Designing a minibinder against a DUF3617 domain-containing protein

The target is a DUF3617 domain-containing protein from Rhodospirillales, possibly a single domain of the full protein. The site spans strands and neighbouring helices and loops, mixing nonpolar side chains with charged ones.

Target sequence: MMRCGAPCRWLEQVMCPSVRIAVLLPLLGWAMPAAATLPARAAMLPARAPGLWQSTTTVRNAAGKPLPNATDVVTVSCVDAANDQKFFLSDANACSGLSITGQGSTYHIAGKCRQRGHEVRIAETLAYASDKDVTLTAVLPSPAGALTVTSQLQWRGACLPGMRPGDEGSIVNGAFSKADNINDPGDL

The starting binder has 64 residues and three helices: MKLSFQQQFRFVLVPVLLIKEEKEKLAEEGKLTEEVKEEFKKVIEEFKKKYPKFSPYIDKFFKD

Here is the predicted structure of the unmutated complex.
């Protein structure tokens, strides 16, 4: 519970956790055994159609209720064959046991990451309804219980004017507003 | 390797949402004093300075 009266103890705990530093996640090296070739290197995840992808994201609390400030949050990305899997699999060297398991058209990505002395558990599920329709579900621990993030990823045609492959961002007044590019150096 | 913007945002989003929820709860209980409001503002501003690429999204969550 955040601040109850004068002391800021809850706030200090929230502001100290690795969640504030989660954007600096160390890269998980898919440190392949020196002798091993990745068993499905070229097909770890199904290919998505290249182009503009819209993500609609809702966060739900442990009781399953949508959080009003994080309901139907829309972002976009420009996907090509070279960048497709990076949007789902880029993770840091501070993560141990990062694994991908598939069952039919559903893929589970799991691992444990340490950020500034705190362990962050990654648990993501990708369900490919087609190469143009993917559902991502992620579970995020929080002091109030696990939050569930659900993103509907839908192909929308060609990338918008002004977008480059790997770009991510939002649409503001009909125009793309860039937030990041998956190919730019990370803030590490 | 680099995390996607959405992956990065999810880890930034959790503490932002928890801060917003607590502020609203204190307001409903009549405990959101001017001193407490100022502390929330300071925390959010520090967070925005640390993660400037998420500043517009944080602002949307804390409009009013």
């Amino acid at each position: 519970m955040m601040r109850c009266g004068a002391p800021c103890r809850w706030l200090e705990q929230v502001m100290c956790p690795s969640v504030r530093i989660a954007v600096l996640l160390p890269l998980l090296g898919w440190a392949m055994p020196a002798a091993a070739t990745l068993p499905a290197r070229a097909a770890m995840l199904p290919a998505r159609a290249p182009g503009l992808w819209q993500s609609t994201t809702t966060v739900r609390n442990a009781a399953g209720k949508p959080l009003p400030n994080a309901t139907d949050v829309v972002t976009v990305s420009c996907v090509d064959a070279a960048n497709d899997q990076k949007f789902f699999l880029s993770d840091a060297n501070a993560c141990s046991g990062l694994s991908i398991t598939g069952q039919g058209s559903t893929y589970h990505i799991a691992g444990k990451c340490r950020q500034r002395g705190h362990e962050v558990r990654i648990a993501e599920t990708l369900a490919y309804a087609s190469d143009k329709d993917v559902t991502l579900t992620a579970v995020l621990p929080s002091p109030a219980g696990a939050l569930t993030v659900t993103s509907q990823l839908q192909w929308r045609g060609a990338c918008l004017p002004g977008m480059r492959p790997g770009d991510e961002g939002s649409i503001v007044n009909g125009a793309f507003s860039k937030a990041d590019n998956i190919n730019d150096p990370g803030d590490l | 390797m680099k995390l996607s913007f959405q992956q990065q945002f999810r880890f930034v989003l959790v503490p932002v949402l928890l801060i917003k929820e607590e502020k609203e709860k204190l307001a409903e209980e009549g405990k959101l004093t001017e001193e407490v409001k100022e502390e929330f503002k300071k925390v959010i501003e520090e967070f925005k300075k640390k993660y400037p690429k998420f500043s517009p999204y944080i602002d949307k969550f804390f409009k009013d």

All structures here are predicted, and each outcome comes from comparing computed interfaces, with nothing measured. Each variant is built on the best design so far, called the parent, and judged against it.

1. Q: What follows from M to R at position 1 and F to D at position 40? The binder's M1, in the opening loop, grazes target S90 and D91, while F40, in helix 2, has no steady partner. A: The pair is predicted to boost binding greatly, and this variant becomes the parent. The binder shifts, D40 forms a salt bridge with target R9, and R1 rests against target D91, though near the like charge of K86. Giving an unengaged position a charged partner may explain the gain, but neither replacement is tested alone.

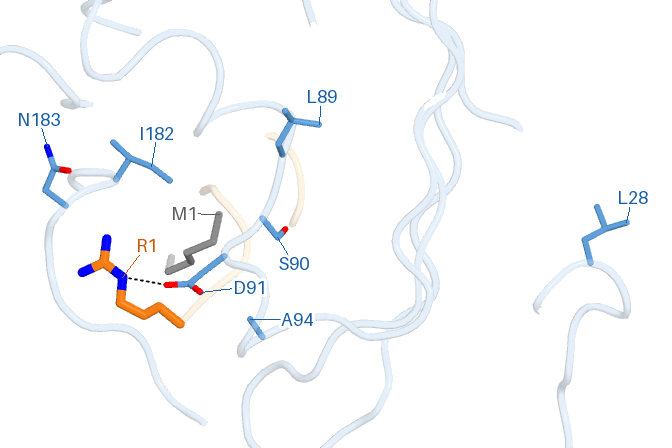
M to R at position 1, with the old side chain gray, the new one orange, and target residues including S90 and D91 blue. In every panel, a dashed line is a polar contact in that particular model; the text follows the consensus of the predictions, so the two can differ.

2. Q: In helix 1, what about F to L at position 5, Q to H at position 7 and L to E at position 18? F5 touches target E168 and A179, Q7 hydrogen-bonds to target F88 and E124, and L18 lies against target W10, S142 and L147. A: These are predicted to weaken binding sharply. In a shifted pose, L5 and H7 keep those partners, but E18 trades its own for target P143. Putting a charge beside a largely nonpolar patch is a plausible cost.

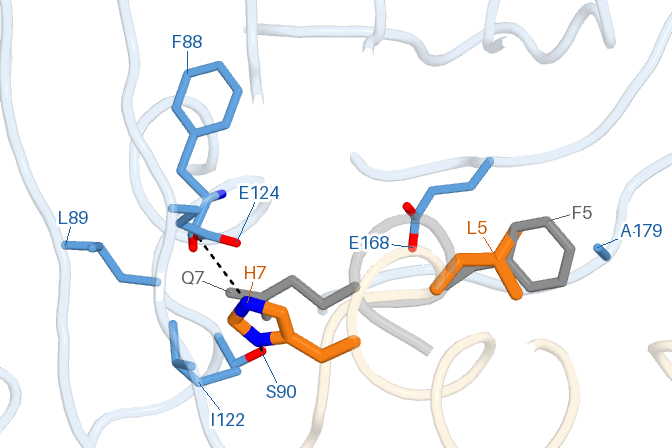
Q to H at position 7 and F to L at position 5, with target F88, E124, E168 and A179.

3. Q: How does the binder fare with R to E at position 1, R to M at position 10 and L to F at position 18? R1 touches target D91, and L18 the patch around target L147. R10, in helix 1, pairs with target E124 and lies along L136 and V149. A: Predicted binding diminishes greatly. E1 makes only glancing contacts, F18 still covers its patch, and M10 keeps nonpolar contacts without the salt bridge. Methionine mimics arginine's greasy stem but lacks its charged tip, which may be what matters.

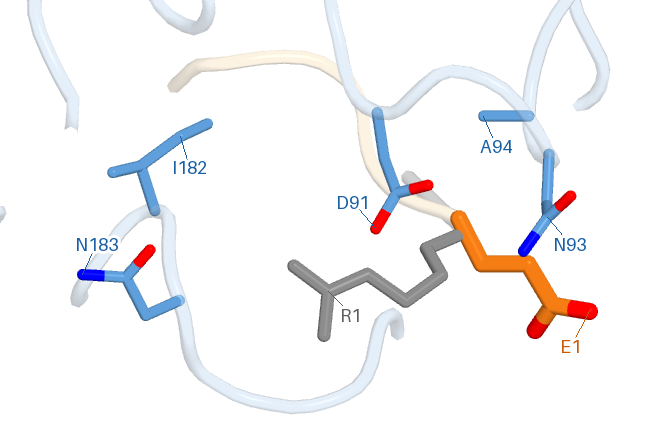
R to E at position 1, with target D91, N93 and A94.

4. Q: What comes of V to Y at position 12 and L to T at position 18? In helix 1, V12 meets target V14 and V120, while L18 meets target W10, S142 and L147. A: The combination is predicted to weaken binding substantially. Y12 exchanges target V120 for Q115, and T18 retains only target L147. Threonine may be too small and polar for this patch, though tyrosine's bulk could also contribute.

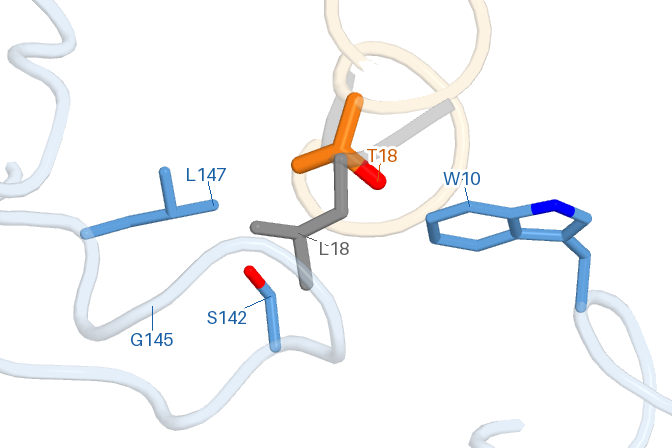
L to T at position 18, with target W10, S142 and L147.

5. Q: What happens with K to N at positions 2, 50 and 60? K2 pairs with target D180 and contacts the loop beyond it. K50, in helix 2, touches target R116 and H118, and K60, in helix 3, touches target N69. A: Together they are predicted to strengthen binding, and all three pass into the new parent. N2 hydrogen-bonds to the backbone of target D187, while N50 and N60 bond to target R116 and N69 respectively. Elsewhere, binder F9 gains target T75. Shorter, neutral side chains may let the binder settle better, though no single replacement can take the credit.

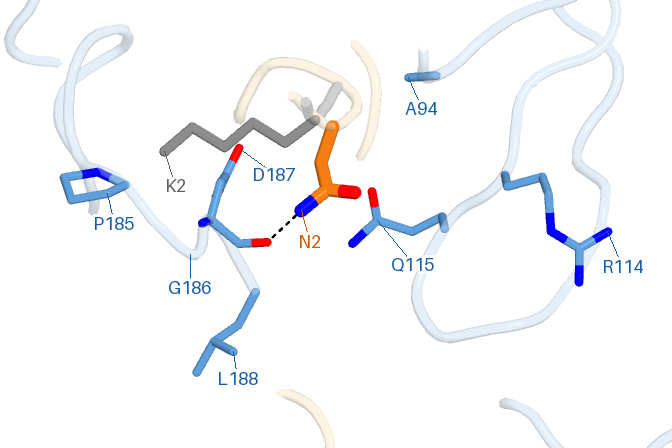
K to N at position 2, with target G186, D187 and L188.

6. Q: What of N to K at position 2, P to E at position 15 and K to I at position 53? N2 bonds to target D187, P15 in helix 1 sits against target L140, and K53 in helix 3 pairs with target D180 and D187. A: This set is predicted to diminish binding steeply. The pose moves and K2 regains target D180, but I53 forms no salt bridges and E15 has no lasting partner. Binder F11 also leaves target I122, A123 and E124, suggesting that helix 1 is less well seated.

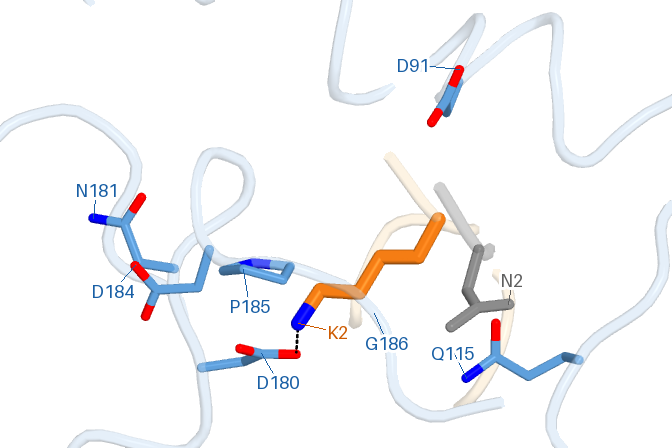
N to K at position 2, with target D180, N181 and G186.

7. Q: And if N to K at position 2 and P to E at position 15 come with F to M at position 61? N2 and P15 touch target D187 and L140 respectively, and F61, in helix 3, touches target A70. A: Modelled binding again weakens greatly. K2 pairs with target D180, M61 bonds through its backbone to target N69, and E15 finds no steady contact. The binder shifts, taking F11 off target I122 and A123. Since K53 is intact here, suspicion falls on the two shared replacements.

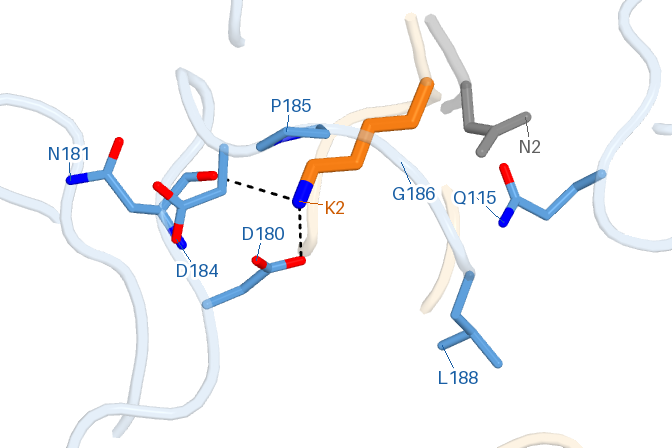
N to K at position 2, with target Q115, D180 and N181.

8. Q: What if P to E at position 15 accompanies R to L at position 10? P15 rests on target L140, and R10 engages target E124, L136 and V149. A: The two are predicted to diminish binding severely. In the altered pose, L10 keeps only target V149, E15 meets target L11, and binder F5 and Q6 lose backbone hydrogen bonds to target E168. Every variant carrying E15 shifts, so compact, nonpolar proline may help position the helix, although the lost salt bridge could matter too.

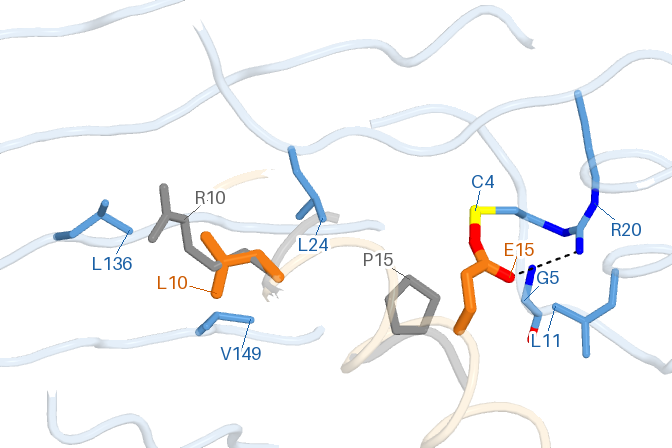
R to L at position 10 and P to E at position 15, with target L11, L136 and V149.

9. Q: How do Q to H at position 7 and K to I at position 53 combine? Q7 hydrogen-bonds to target S90 and the F88 backbone, and K53 pairs with target D180 and D187. A: Predicted binding is essentially unchanged, and the parent stays. H7 preserves those bonds and adds target L89, I122 and E124, while I53 merely brushes target A179. Either both replacements are mild, or histidine's gains offset the lost salt bridges.

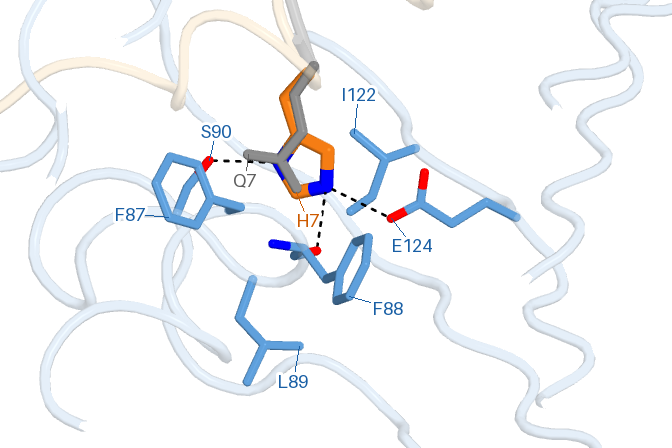
Q to H at position 7, with target F88, S90, I122 and E124.

10. Q: What results from F to L at position 5 and R to L at position 10? F5 lies against target T75, E168 and A179, and R10 reaches target E124, L136 and V149. A: The leucines are predicted to weaken binding greatly. L5 loses target T75, and L10 keeps its nonpolar neighbours but cannot pair with target E124. This again suggests that the charge at position 10 matters, though the smaller side chain at position 5 may share the blame.

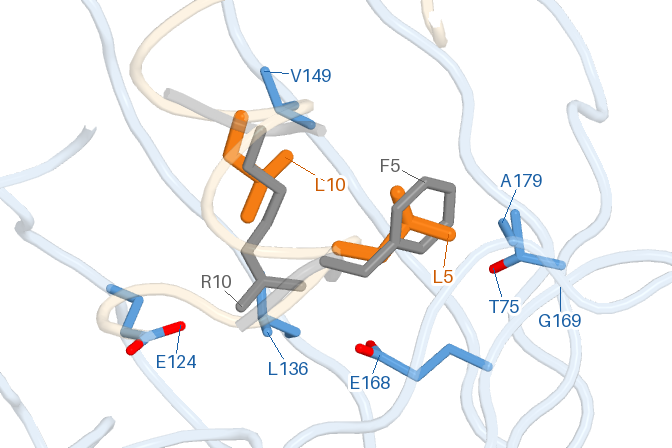
F to L at position 5 and R to L at position 10, with target T75, E124, V149 and E168.

11. Q: What about S to P at position 4 with F to M at position 61? S4, just before helix 1, hydrogen-bonds to the backbone of target F87, and F61 touches target A70. A: Binding is expected to diminish drastically. No reliable bound arrangement emerges, so contacts cannot explain the result. Proline lacks serine's hydroxyl and restricts the backbone, which might disturb the entry into the helix.

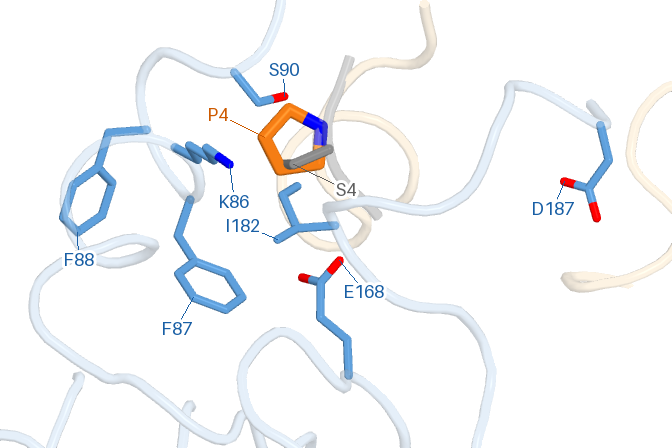
S to P at position 4, with target K86, F87 and F88.

12. Q: Where do F to I at position 11 and Y to F at position 57 lead? F11, in helix 1, spreads over target I122, A123, E124, A138 and L140. Y57, in helix 3, covers target V73 and T75. A: They are predicted to weaken binding sharply. I11 touches only target V120, and F57 only target V73. A branched side chain probably cannot cover the strands as a broad ring does, but tyrosine's missing hydroxyl may also count.

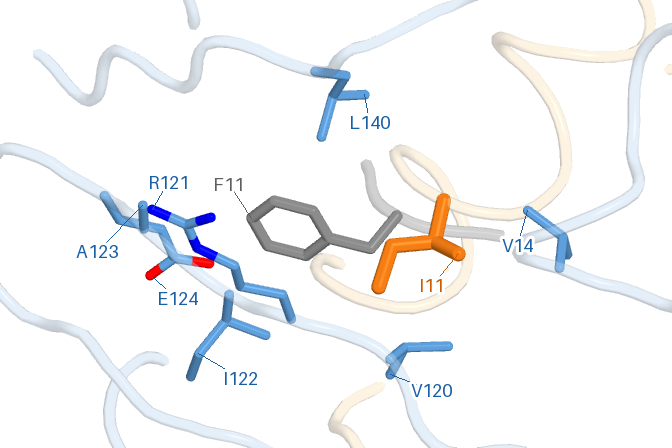
F to I at position 11, with target V120, I122, E124 and L140.

13. Q: Farther along helix 1, what do L to M at position 17 and E to H at position 21 do? L17 touches target V59 and L67, while E21 hydrogen-bonds to target N61 and leans on L67. A: Computed binding diminishes by a wide margin. M17 swaps target V59 for A70, and H21 bonds instead to the backbone of target A144. Releasing target V59 and N61 may loosen this end of the helix.

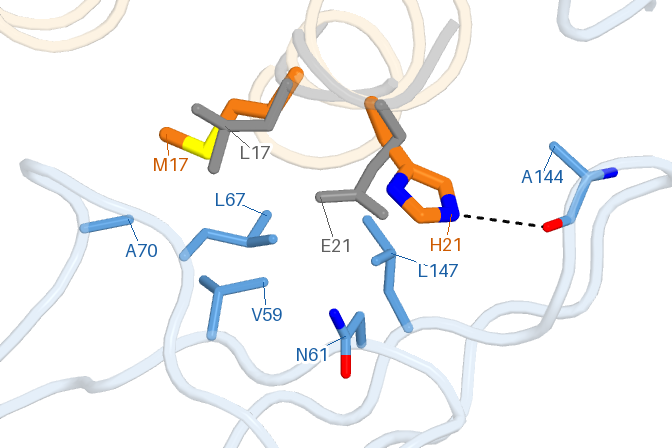
L to M at position 17 and E to H at position 21, with target V59, N61, L67 and A144.

14. Q: What is the effect of V to Y at position 12 with N to E at position 50? V12 only skims target Q115, and N50 makes a backbone hydrogen bond to target R116. A: This pair is predicted to weaken binding heavily, even though Y12 contacts target V14 and Q115 and E50 forms a salt bridge with target R116. Binder Q6 and Q7 lose hydrogen bonds to target E168 and S90 respectively. As may happen in variant 4, the larger ring could disturb neighbouring contacts.

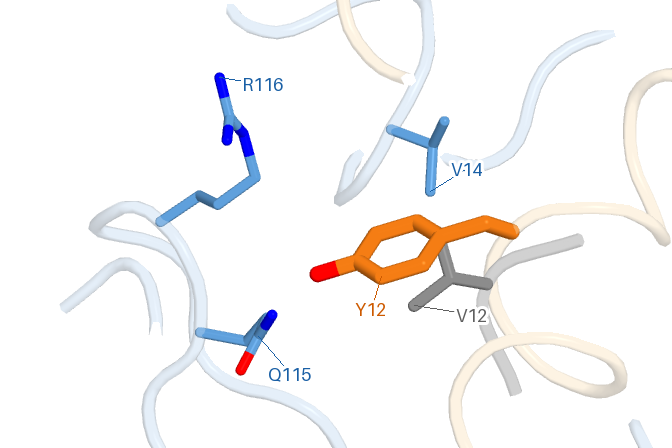
V to Y at position 12, with target V14, Q115 and R116.

15. Q: How does the opening loop take R to N at position 1 and S to Y at position 4? R1 has a backbone hydrogen bond to target D91, and S4 bonds to target F87. A: Predicted binding holds about level, and the parent is kept. N1 meets target N93 and A94, while Y4 lies against target K86, S90, D91, I182 and P185. These positions seem able to exchange partners, though more contact brings no clear benefit.

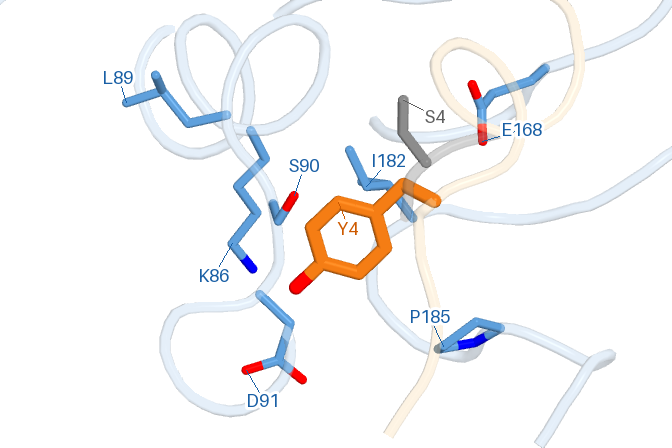
S to Y at position 4, with target K86, S90, I182 and P185.

16. Q: What follows from F to R at position 5, Q to Y at position 7 and V to W at position 14? F5 touches target T75, E168 and A179, Q7 bonds to target F88 and S90, and binder V14 nestles among target V59, L140 and V149. A: The trio is predicted to diminish binding greatly. The binder's placement is too uncertain to assign contacts. Two bulkier rings and a new charge may simply not fit this face of helix 1.

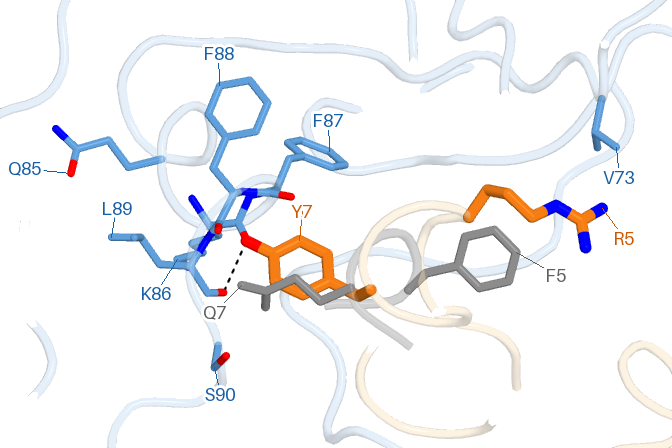
Q to Y at position 7 and F to R at position 5, with target F87, F88 and S90.

The best design overall is variant 5, whose predicted binding is far stronger than the starting binder's. It carries R1, N2, D40, N50 and N60, and its interface is modelled with confidence.

Final sequence: RNLSFQQQFRFVLVPVLLIKEEKEKLAEEGKLTEEVKEEDKKVIEEFKKNYPKFSPYIDNFFKD

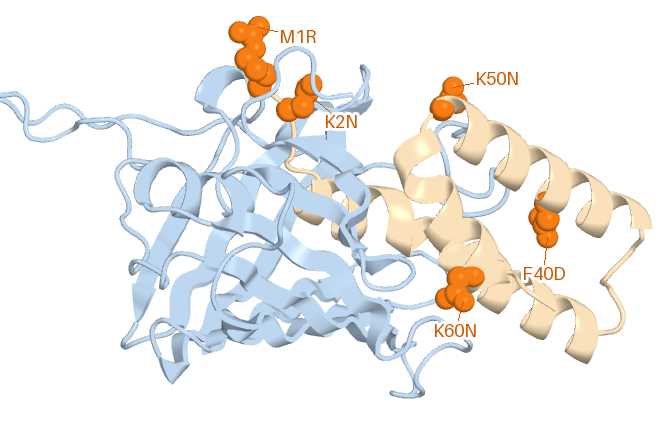
The final complex, with the target pale blue, the binder pale orange and side chains that differ from the start as orange spheres.

The predictions favor a binder whose first helix carries the interface, although grouped replacements leave each position's role an inference. That helix does best with aromatic rings at positions 5 and 11, arginine at 10 to reach target E124, compact nonpolar residues at 12, 14 and 15, and leucines at 17 and 18. Hydrogen-bonding side chains suit position 7, as glutamine or possibly histidine, and position 21, as glutamate. Around this core, the favored design has aspartate at 40 facing target R9 and asparagines at 2, 50 and 60.

Positions 1 and 4 appear more forgiving, though proline at 4 is suspect. The predictions argue against removing the charge at 10, placing acids at 15 or 18, shrinking the rings at 5 and 11, or adding bulk at 12 and 14.